The starting design was a 64-residue minibinder against a transcription regulator PadR N-terminal domain-containing protein from a Thorarchaeota archaeon.

Starting design: MLSEEEILEKSEEYLEEIGSAKSYEEAREIILKALKWAKENEHSPAGRIFFYLLIYMLFFQVPN

Target: MMPRQSHPHLHWHDGLQAIPRGMLKLLILRLLENSEMSGIDLMRLMEERTGGVWRPSPGSVYPLLAGLEHHGMIQAVRTDGRSKIYAITDKGLNVLKNVRNRQESVEQKVRVGPLFWLSLLEPEDRASAYVKLITVVISRLKESVGELTTSQRRKTVRLLRGLSEEINSIIDEMEDGSTD

Predicted structure:
């Protein structure tokens, strides 16, 4: 049932050069979204954009490019010497669209991603977005409570009561400040 | 070497700093500083996870 975690034994001795292949595939598609590039261009841009902190190896990148091309997510649009210049296809763009459509789900599981994005909004948009995020998280919690043990359920109820009190305090504060 | 708890605590401090940025450019600068720090802590699972989060933010959430 659970997949074997043979791949989580990533070669940590190689450091962050061995970032998960699924993430590297998404980064490749993201960089090709509006630009045509070779594998060398991709590796250079990843290094430049990270301030020199990270550059994937050719051994990581070229097998992924071959796989993406084989599955029709990118295509070679010309050759420059021995280097293929790749462009993203409609299929590859749909992968990015699906990632963006699932961004809500990923950000719900990564507490800080959604909060960062929301912090860049104007105040009025930010407040509305915070409430929407809370609503979505509550919906996800409702879907998962059946998986809790009795002890875990009791602890969760206690936390939710505390949260409810905090929510009421915010409402009271806003209603007090909104009066004439 | 920082403990896992210390790494998590520092990671949260970076995220607060990023969240307080007044522009995408400022946020990007903080993210780049945090990336360098996270790389120095790459032997820690918390450090590696934070690094992945920073990469995601840099390429998908903060323009340029």
């Amino acid at each position: 049932m659970m997949p074997r975690q043979s791949h989580p034994h990533l070669h940590w001795h190689d450091g962050l050069q061995a970032i998960p292949r699924g993430m590297l595939k998404l980064l490749i598609l993201r960089l090709l979204e509006n630009s045509e590039m070779s594998g060398i261009d991709l590796m250079r841009l990843m290094e430049e954009r990270t301030g020199g902190v990270w550059r994937p190896s050719p051994g990581s990148v070229y097998p992924l490019l071959a796989g993406l091309e084989h599955h029709g997510m990118i295509q070679a649009v010309r050759t420059d010497g021995r280097s293929k210049i790749y462009a993203i296809t409609d299929k590859g763009l749909n992968v990015l669209k699906n990632v963006r459509n699932r961004q809500e789900s990923v950000e719900q599981k990564v507490r800080v991603g959604p909060l960062f994005w929301l912090s860049l909004l104007e105040p009025e948009d930010r407040a509305s977005a915070y409430v929407k995020l809370i609503t979505v998280v509550i919906s996800r919690l409702k879907e998962s409570v059946g998986e809790l043990t009795t002890s875990q359920r009791r602890k969760t109820v206690r936390l939710l009561r505390g949260l409810s009190e905090e929510i009421n305090s915010i409402i009271d504060e806003m209603e007090d400040g909104s009066t004439d | 070497m920082l403990s896992e708890e210390e790494i998590l605590e520092k990671s949260e401090e970076y995220l607060e700093e990023i969240g307080s940025a007044k522009s995408y450019e400022e946020a990007r600068e903080i993210i780049l500083k945090a990336l360098k720090w996270a790389k120095e802590n790459e032997h820690s699972p918390a450090g590696r996870i934070f690094f992945y989060l920073l990469i995601y933010m840099l390429f998908f959430q903060v323009p340029n």

All structures and effects here are computed predictions, unconfirmed by experiment.

Binder helix 3 supplied most of the interface. Its I55, F59 and F60 covered a largely hydrophobic target patch including M23, L26, L27, L31, M46 and L96, while its F51 lay against target L16, V53 and W54. From binder helix 2, L32, L35 and K39 rested on the target surface around T50 and V53.

## Candidate 1

E12L/L53Q/Y56W had a positive predicted effect and became the incumbent. Binder Y56 had only grazed target M23 and Q103, whereas the larger tryptophan packed against target M23, L26, V99 and W117 and hydrogen-bonded to Q103. Two previously unengaged positions joined in, L12 meeting target L133 and V136, and Q53 meeting target P114 and W117. The pose shifted, and binder E16 gained a salt bridge to target R140. Greater hydrophobic burial probably helped, though no single edit can be credited.

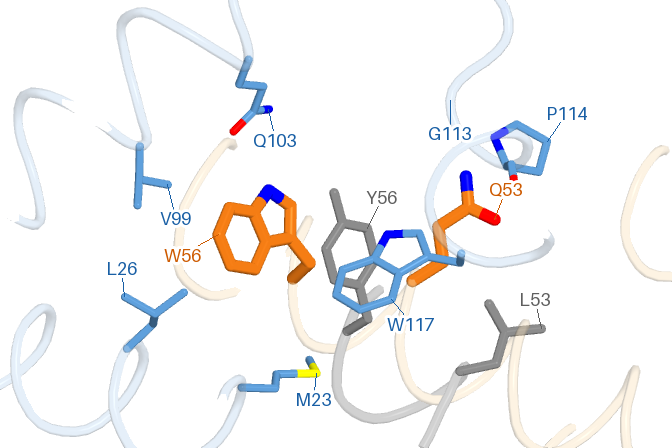
Y56W and L53Q near target M23, V99, Q103 and W117, with old side chains gray, new ones orange and target residues blue. Throughout, dashed lines are the polar contacts of just the one model drawn; the discussion ignores those that don't recur across predictions.

## Candidate 2

K39I/R48N was expected to be a weaker binder than the incumbent. I39 kept the lysine's contact with target V53 and added Q17, but the short N48 lost the arginine's packing against target W12 and L16. Binder E16, F51 and Q61 also lost contacts, so the costs apparently spread beyond the edited sites.

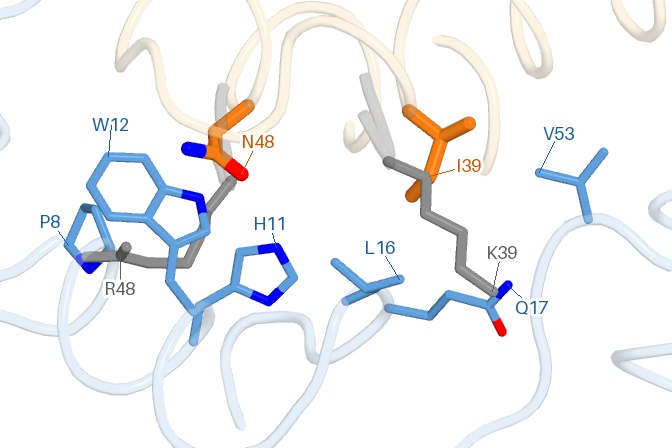
K39I and R48N with target W12, L16, Q17 and V53.

## Candidate 3

E13R/I55M scored about level, and the incumbent stayed. R13 placed a positive charge near target R140, which the glutamate had only brushed. M55 kept the isoleucine's contacts with target M23 and W54 while trading L27 for T50, and binder W56 lost its hydrogen bond. Any penalties were evidently small or offset.

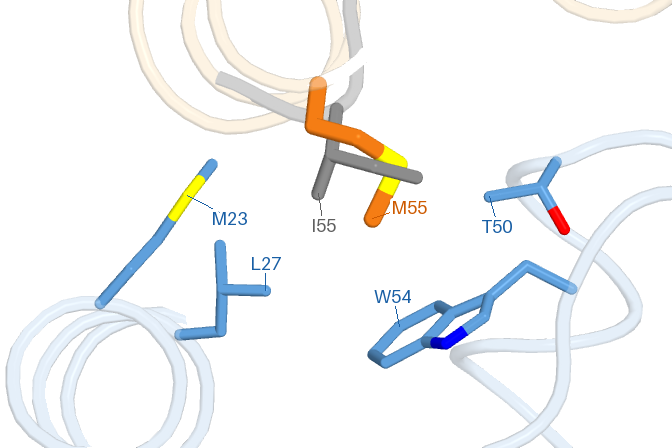
I55M among target M23, L27, T50 and W54.

## Candidate 4

F59I/F60M was superior by the score and was carried forward. I59 retained the phenylalanine's packing against target L27, L31, M46 and R49, giving up T50 and a backbone hydrogen bond to R30. M60 stayed on target L26, L27 and R30 but left L96. The backbones of binder M60 and V62 now bonded to target R30, although the binder's E16 salt bridge disappeared. Less bulky hydrophobic side chains may have let the end of the helix settle more comfortably.

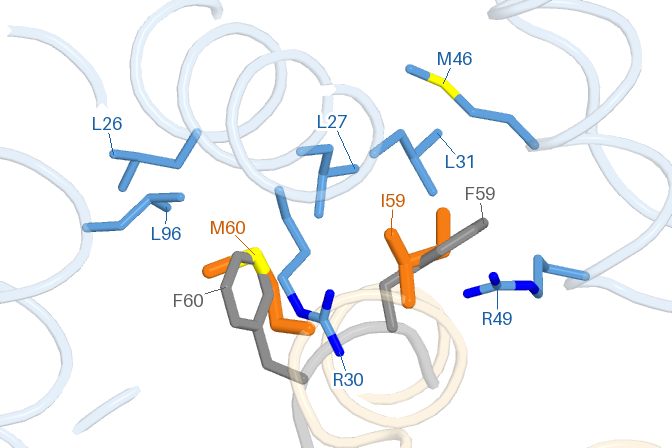
F59I and F60M beside target L26, L27, R30, L31 and M46.

## Candidate 5

For K39E/I59F, the predicted effect was negative. E39 still touched target V53 but lacked the lysine's hydrogen bond to its backbone, which a carboxylate cannot donate. F59 added contacts with target T50 and W54 and regained its backbone bond to R30, while binder M60 and V62 lost theirs. Binder R28 also released the backbone of target R49. The extra packing seemingly did not repay the lost hydrogen bonds.

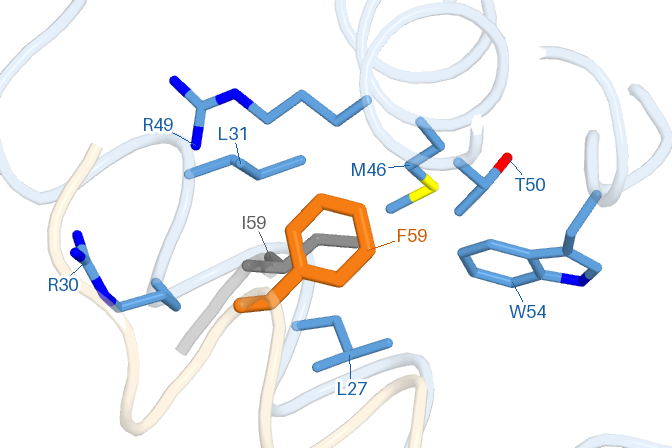
I59F with target L27, R30, M46, T50 and W54.

## Candidate 6

L8I/K39R had an essentially neutral predicted effect and was not kept. Binder position 8 moved from target L133 and V136 to K132. R39 lost the lysine's packing but preserved the hydrogen bond to the backbone of target V53, suggesting that either long, basic donor could serve.

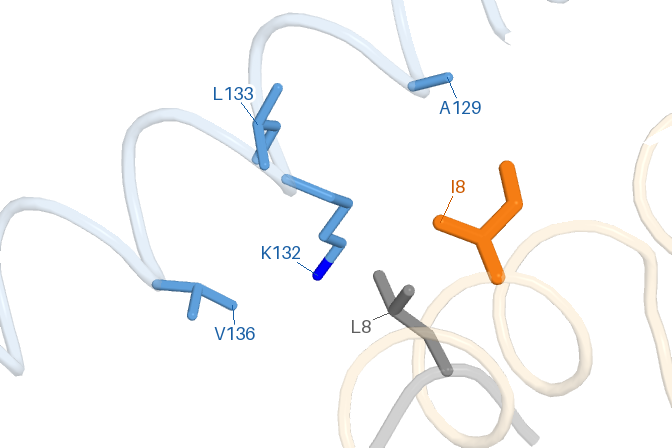
L8I near target K132, L133 and V136.

## Candidate 7

E42A/V62W was expected to be a stronger binder and replaced the incumbent. Contacts at these two loop positions did not explain why: position 42 had no stable partner before or after, and W62 made the same backbone hydrogen bond to target R30 as valine. The gains lay elsewhere, with binder L12 reaching target V136, binder M60 reaching target L96, and binder E16 again pairing with target R140.

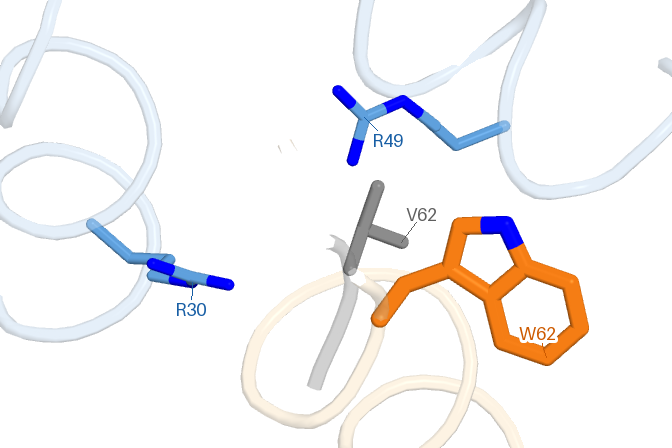
V62W beside target R30 and R49.

## Candidate 8

Y24N/A42E/Q53P/I59F was far inferior by the score. Binder positions 24 and 42 remained unengaged, P53 touched target W117 as glutamine had, and F59 again spread onto target T50 and W54. The pose moved, and binder R28 lost its bonds to the backbone of target E48 and R49. Proline lacks the amide hydrogen that a helix relies on and may have distorted helix 3, though its effect was not isolated.

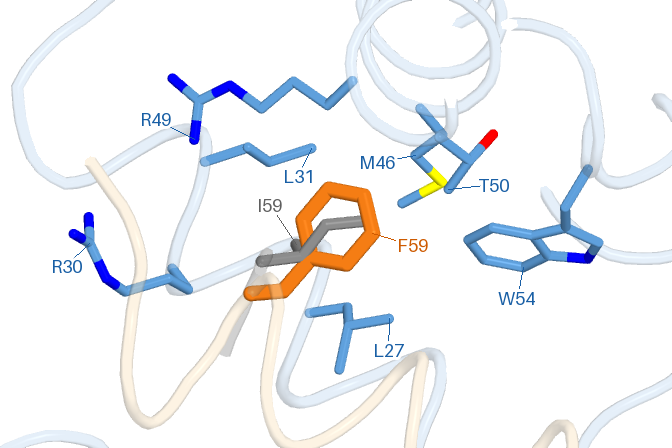
I59F among target L27, L31, M46, T50 and W54.

## Candidate 9

I59F/N64D had a negative predicted effect. Where the asparagine had made only glancing contact, D64 formed a salt bridge with target R30 and a hydrogen bond to target N34. F59 once more packed broadly and bonded to target R30 through its backbone. However, binder M60 lost its own bond to that arginine, and binder R28 and I55 lost contacts too, hinting that the ring crowded its neighbours.

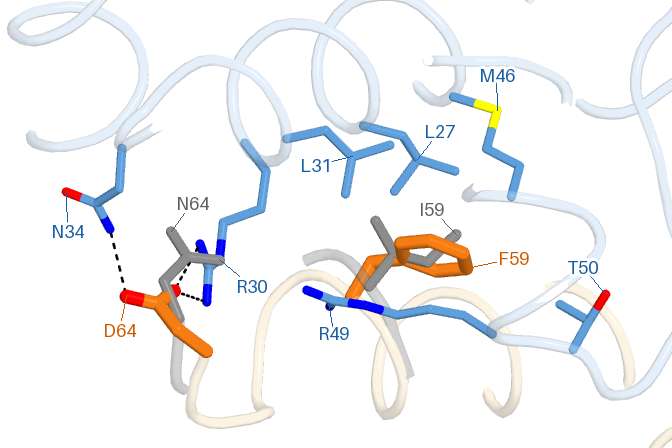
I59F and N64D with target R30, N34, M46 and T50.

## Candidate 10

G19A/A27K/I49Q/Y52N was superior by the score and became the incumbent. Binder A19 and K27 made no lasting target contact, and Q49 gave up the isoleucine's packing against target W117 and L121. N52 touched target I19 and M23, where tyrosine had touched P20 and M23. These contacts do not account for the gain. One possibility is that replacing flexible glycine with alanine steadied helix 1.

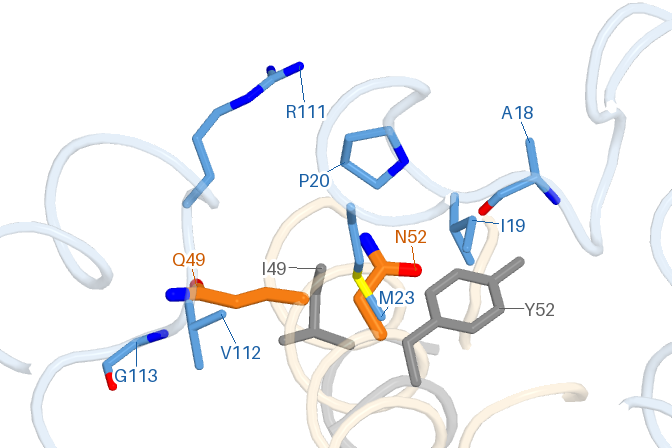
Y52N and I49Q with target I19, P20, M23 and R111.

## Candidate 11

L32R/F51H/Q61N/P63Y was expected to be a much weaker binder, and it could not be placed reliably on the target. In the incumbent, L32 had rested on target T50 and G51, and F51 on target W54, while binder Q61 and P63 made little or no contact. Putting charged or polar groups at two hydrophobic packing sites was a likely cause.

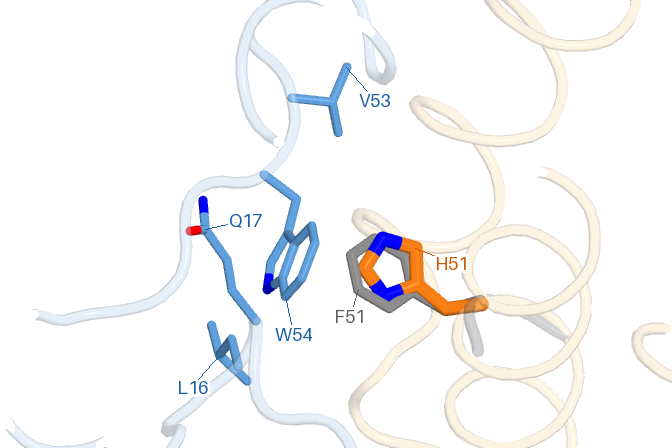
F51H laid onto the incumbent's pose, near target L16, V53 and W54.

## Candidate 12

The predicted effect of Q53P/W56Y was strongly negative. Binder W56 had spanned target M23, L26, L27, V99 and F116, whereas tyrosine reached only M23 and L120. P53 picked up target W117, but binder R28, L32 and K36 all lost contacts. An underfilled hydrophobic site, a proline within the helix, or both could explain the drop.

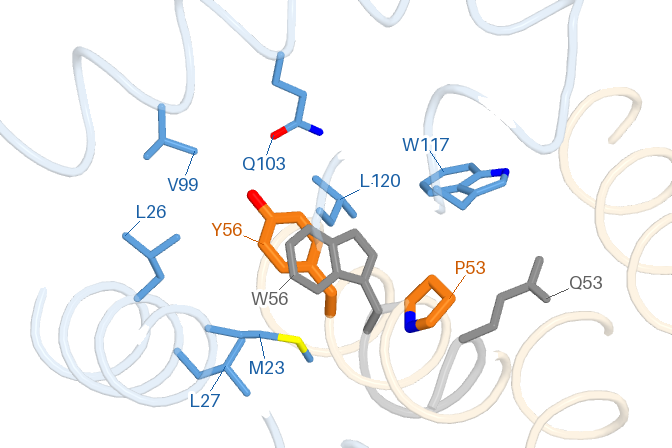
W56Y and Q53P with target M23, L26, V99, W117 and L120.

## Candidate 13

By the score, R28K/R48Y/N52D/M57L was far inferior. K28 did not reproduce the arginine's hydrogen bonds to the backbone of target E48 and R49, perhaps because an amine bridges adjacent carbonyls less readily than a guanidinium group. D52 kept target M23 but lost I19, binder Y48 found no steady partner, and L57 newly touched target F116. The pose also shifted, making the loss hard to assign.

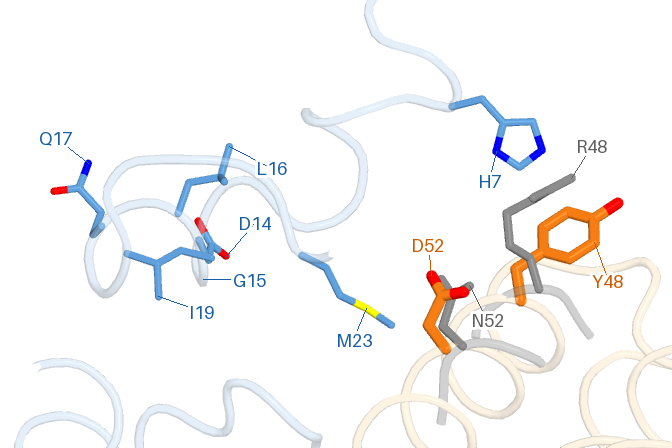
N52D and R48Y near target L16, Q17, I19 and M23.

## Candidate 14

L12D/L35N/F51H/I55Y had a large negative predicted effect, and no dependable pose emerged. Binder L12 had been unengaged in the incumbent, but L35, F51 and I55 had together covered target M23, T50, V53 and W54. Making this cluster more polar, with added bulk at position 55, probably spoiled its fit.

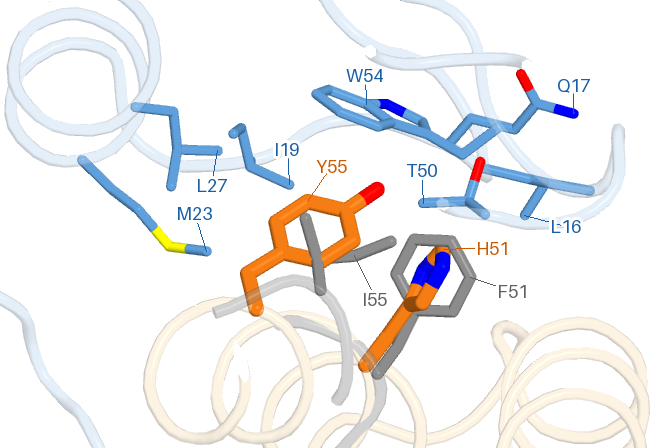
I55Y and F51H laid onto the incumbent's pose, with target M23, T50 and W54.

## Candidate 15

L58V/I59F/M60F/N64Q was expected to be a far weaker binder. Binder position 58 slid from target T50 to R49, and F59 again widened its contacts, including a backbone bond to target R30. F60 packed like methionine but lost its own backbone bond there. Q64 merely leaned on target R30, whereas asparagine had hydrogen-bonded to that residue's backbone and to target R49. Once more, added aromatic bulk seemed a poor exchange for polar contacts.

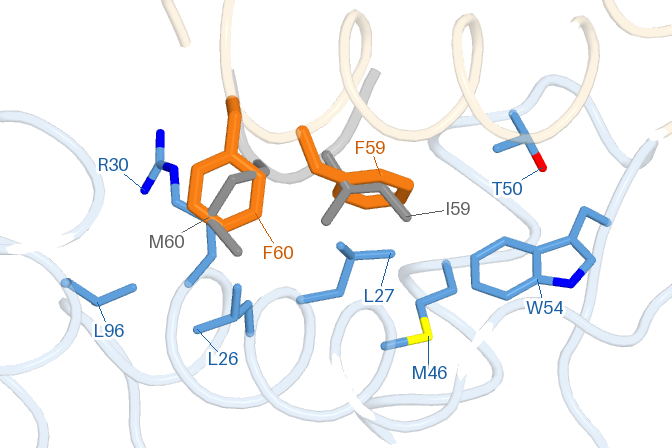
I59F and F60M's reversal, M60F, beside target L27, R30, M46 and L96.

## Candidate 16

F51Y/I59V/M60A/P63V was greatly inferior by the score, and its placement was uncertain. Binder I59 and M60 had covered target L26, L27, L31, M46 and L96, a surface that valine and alanine may have been too small to fill. The hydroxyl added at position 51, next to target W54, could also have mattered. Binder P63 had only skimmed the target.

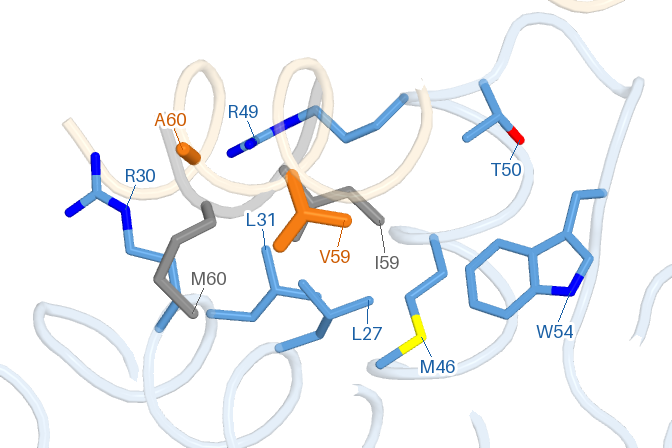
I59V and M60A laid onto the incumbent's pose, near target L27, R30, L31 and M46.

## Candidate 17

With L35Q/I55F/I59L/Q61V, the predicted effect was sharply negative, and no trustworthy pose was found. Binder L35 had packed against target T50 and V53, I55 against target M23, T50 and W54, and I59 against target L27, L31 and M46. Binder Q61 had been free. Polarity at 35 or altered shape at 55 and 59 may have disrupted this packing.

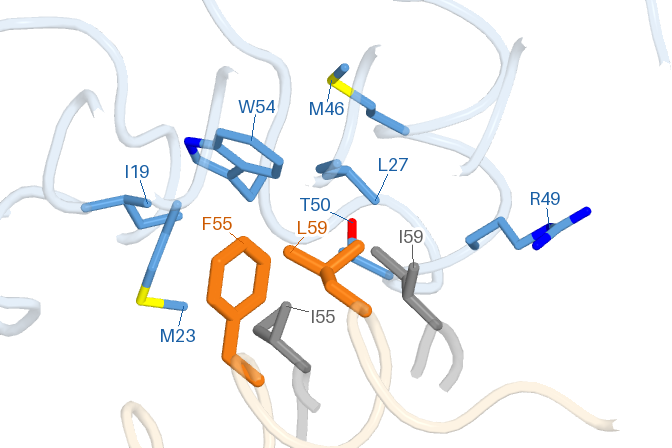
I59L and I55F with target M23, L27, M46, T50 and W54.

## The resulting design

Candidate 10 was the best overall, far superior to the start by the score and with a confidently predicted interface. It carried E12L/G19A/A27K/E42A/I49Q/Y52N/L53Q/Y56W/F59I/F60M/V62W.

Final sequence: MLSEEEILEKSLEYLEEIASAKSYEEKREIILKALKWAKENAHSPAGRQFFNQLIWMLIMQWPN

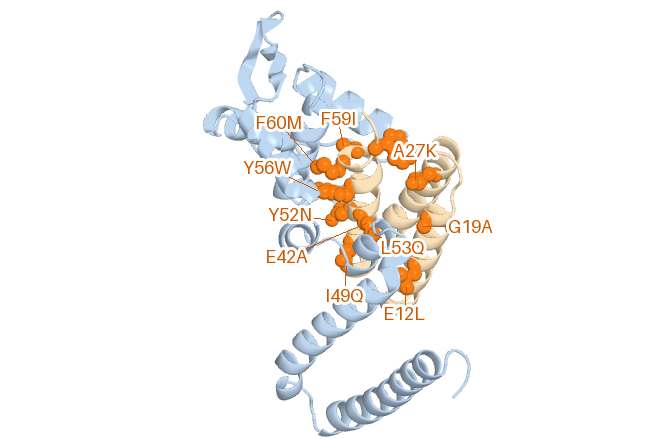
The whole final complex, with the target pale blue, the binder pale orange and side chains that differ from the start as orange spheres.

## What the target wants

Because edits always came in groups, preferences at single positions are inferences. The predictions favored a closely fitted hydrophobic face on binder helix 3: a large tryptophan at 56 against target M23, L26 and V99, a compact isoleucine at 59 against target L27, L31 and M46, and a flexible methionine at 60 reaching target L96. They also favored keeping binder L32, L35, F51 and I55 nonpolar around target T50, V53 and W54, with methionine apparently tolerated at 55.

At the rim, the favored designs used arginine at 28 and lysine at 39, where arginine also seemed acceptable, to hydrogen-bond to the target backbone. Binder positions 60, 62 and 64 anchored the C-terminal end to target R30. The predictions argued against proline at 53, polar replacements in the hydrophobic cluster, and shrinking 59 and 60 together. They also disfavored every candidate that restored phenylalanine at 59, even though that ring touched more of the target.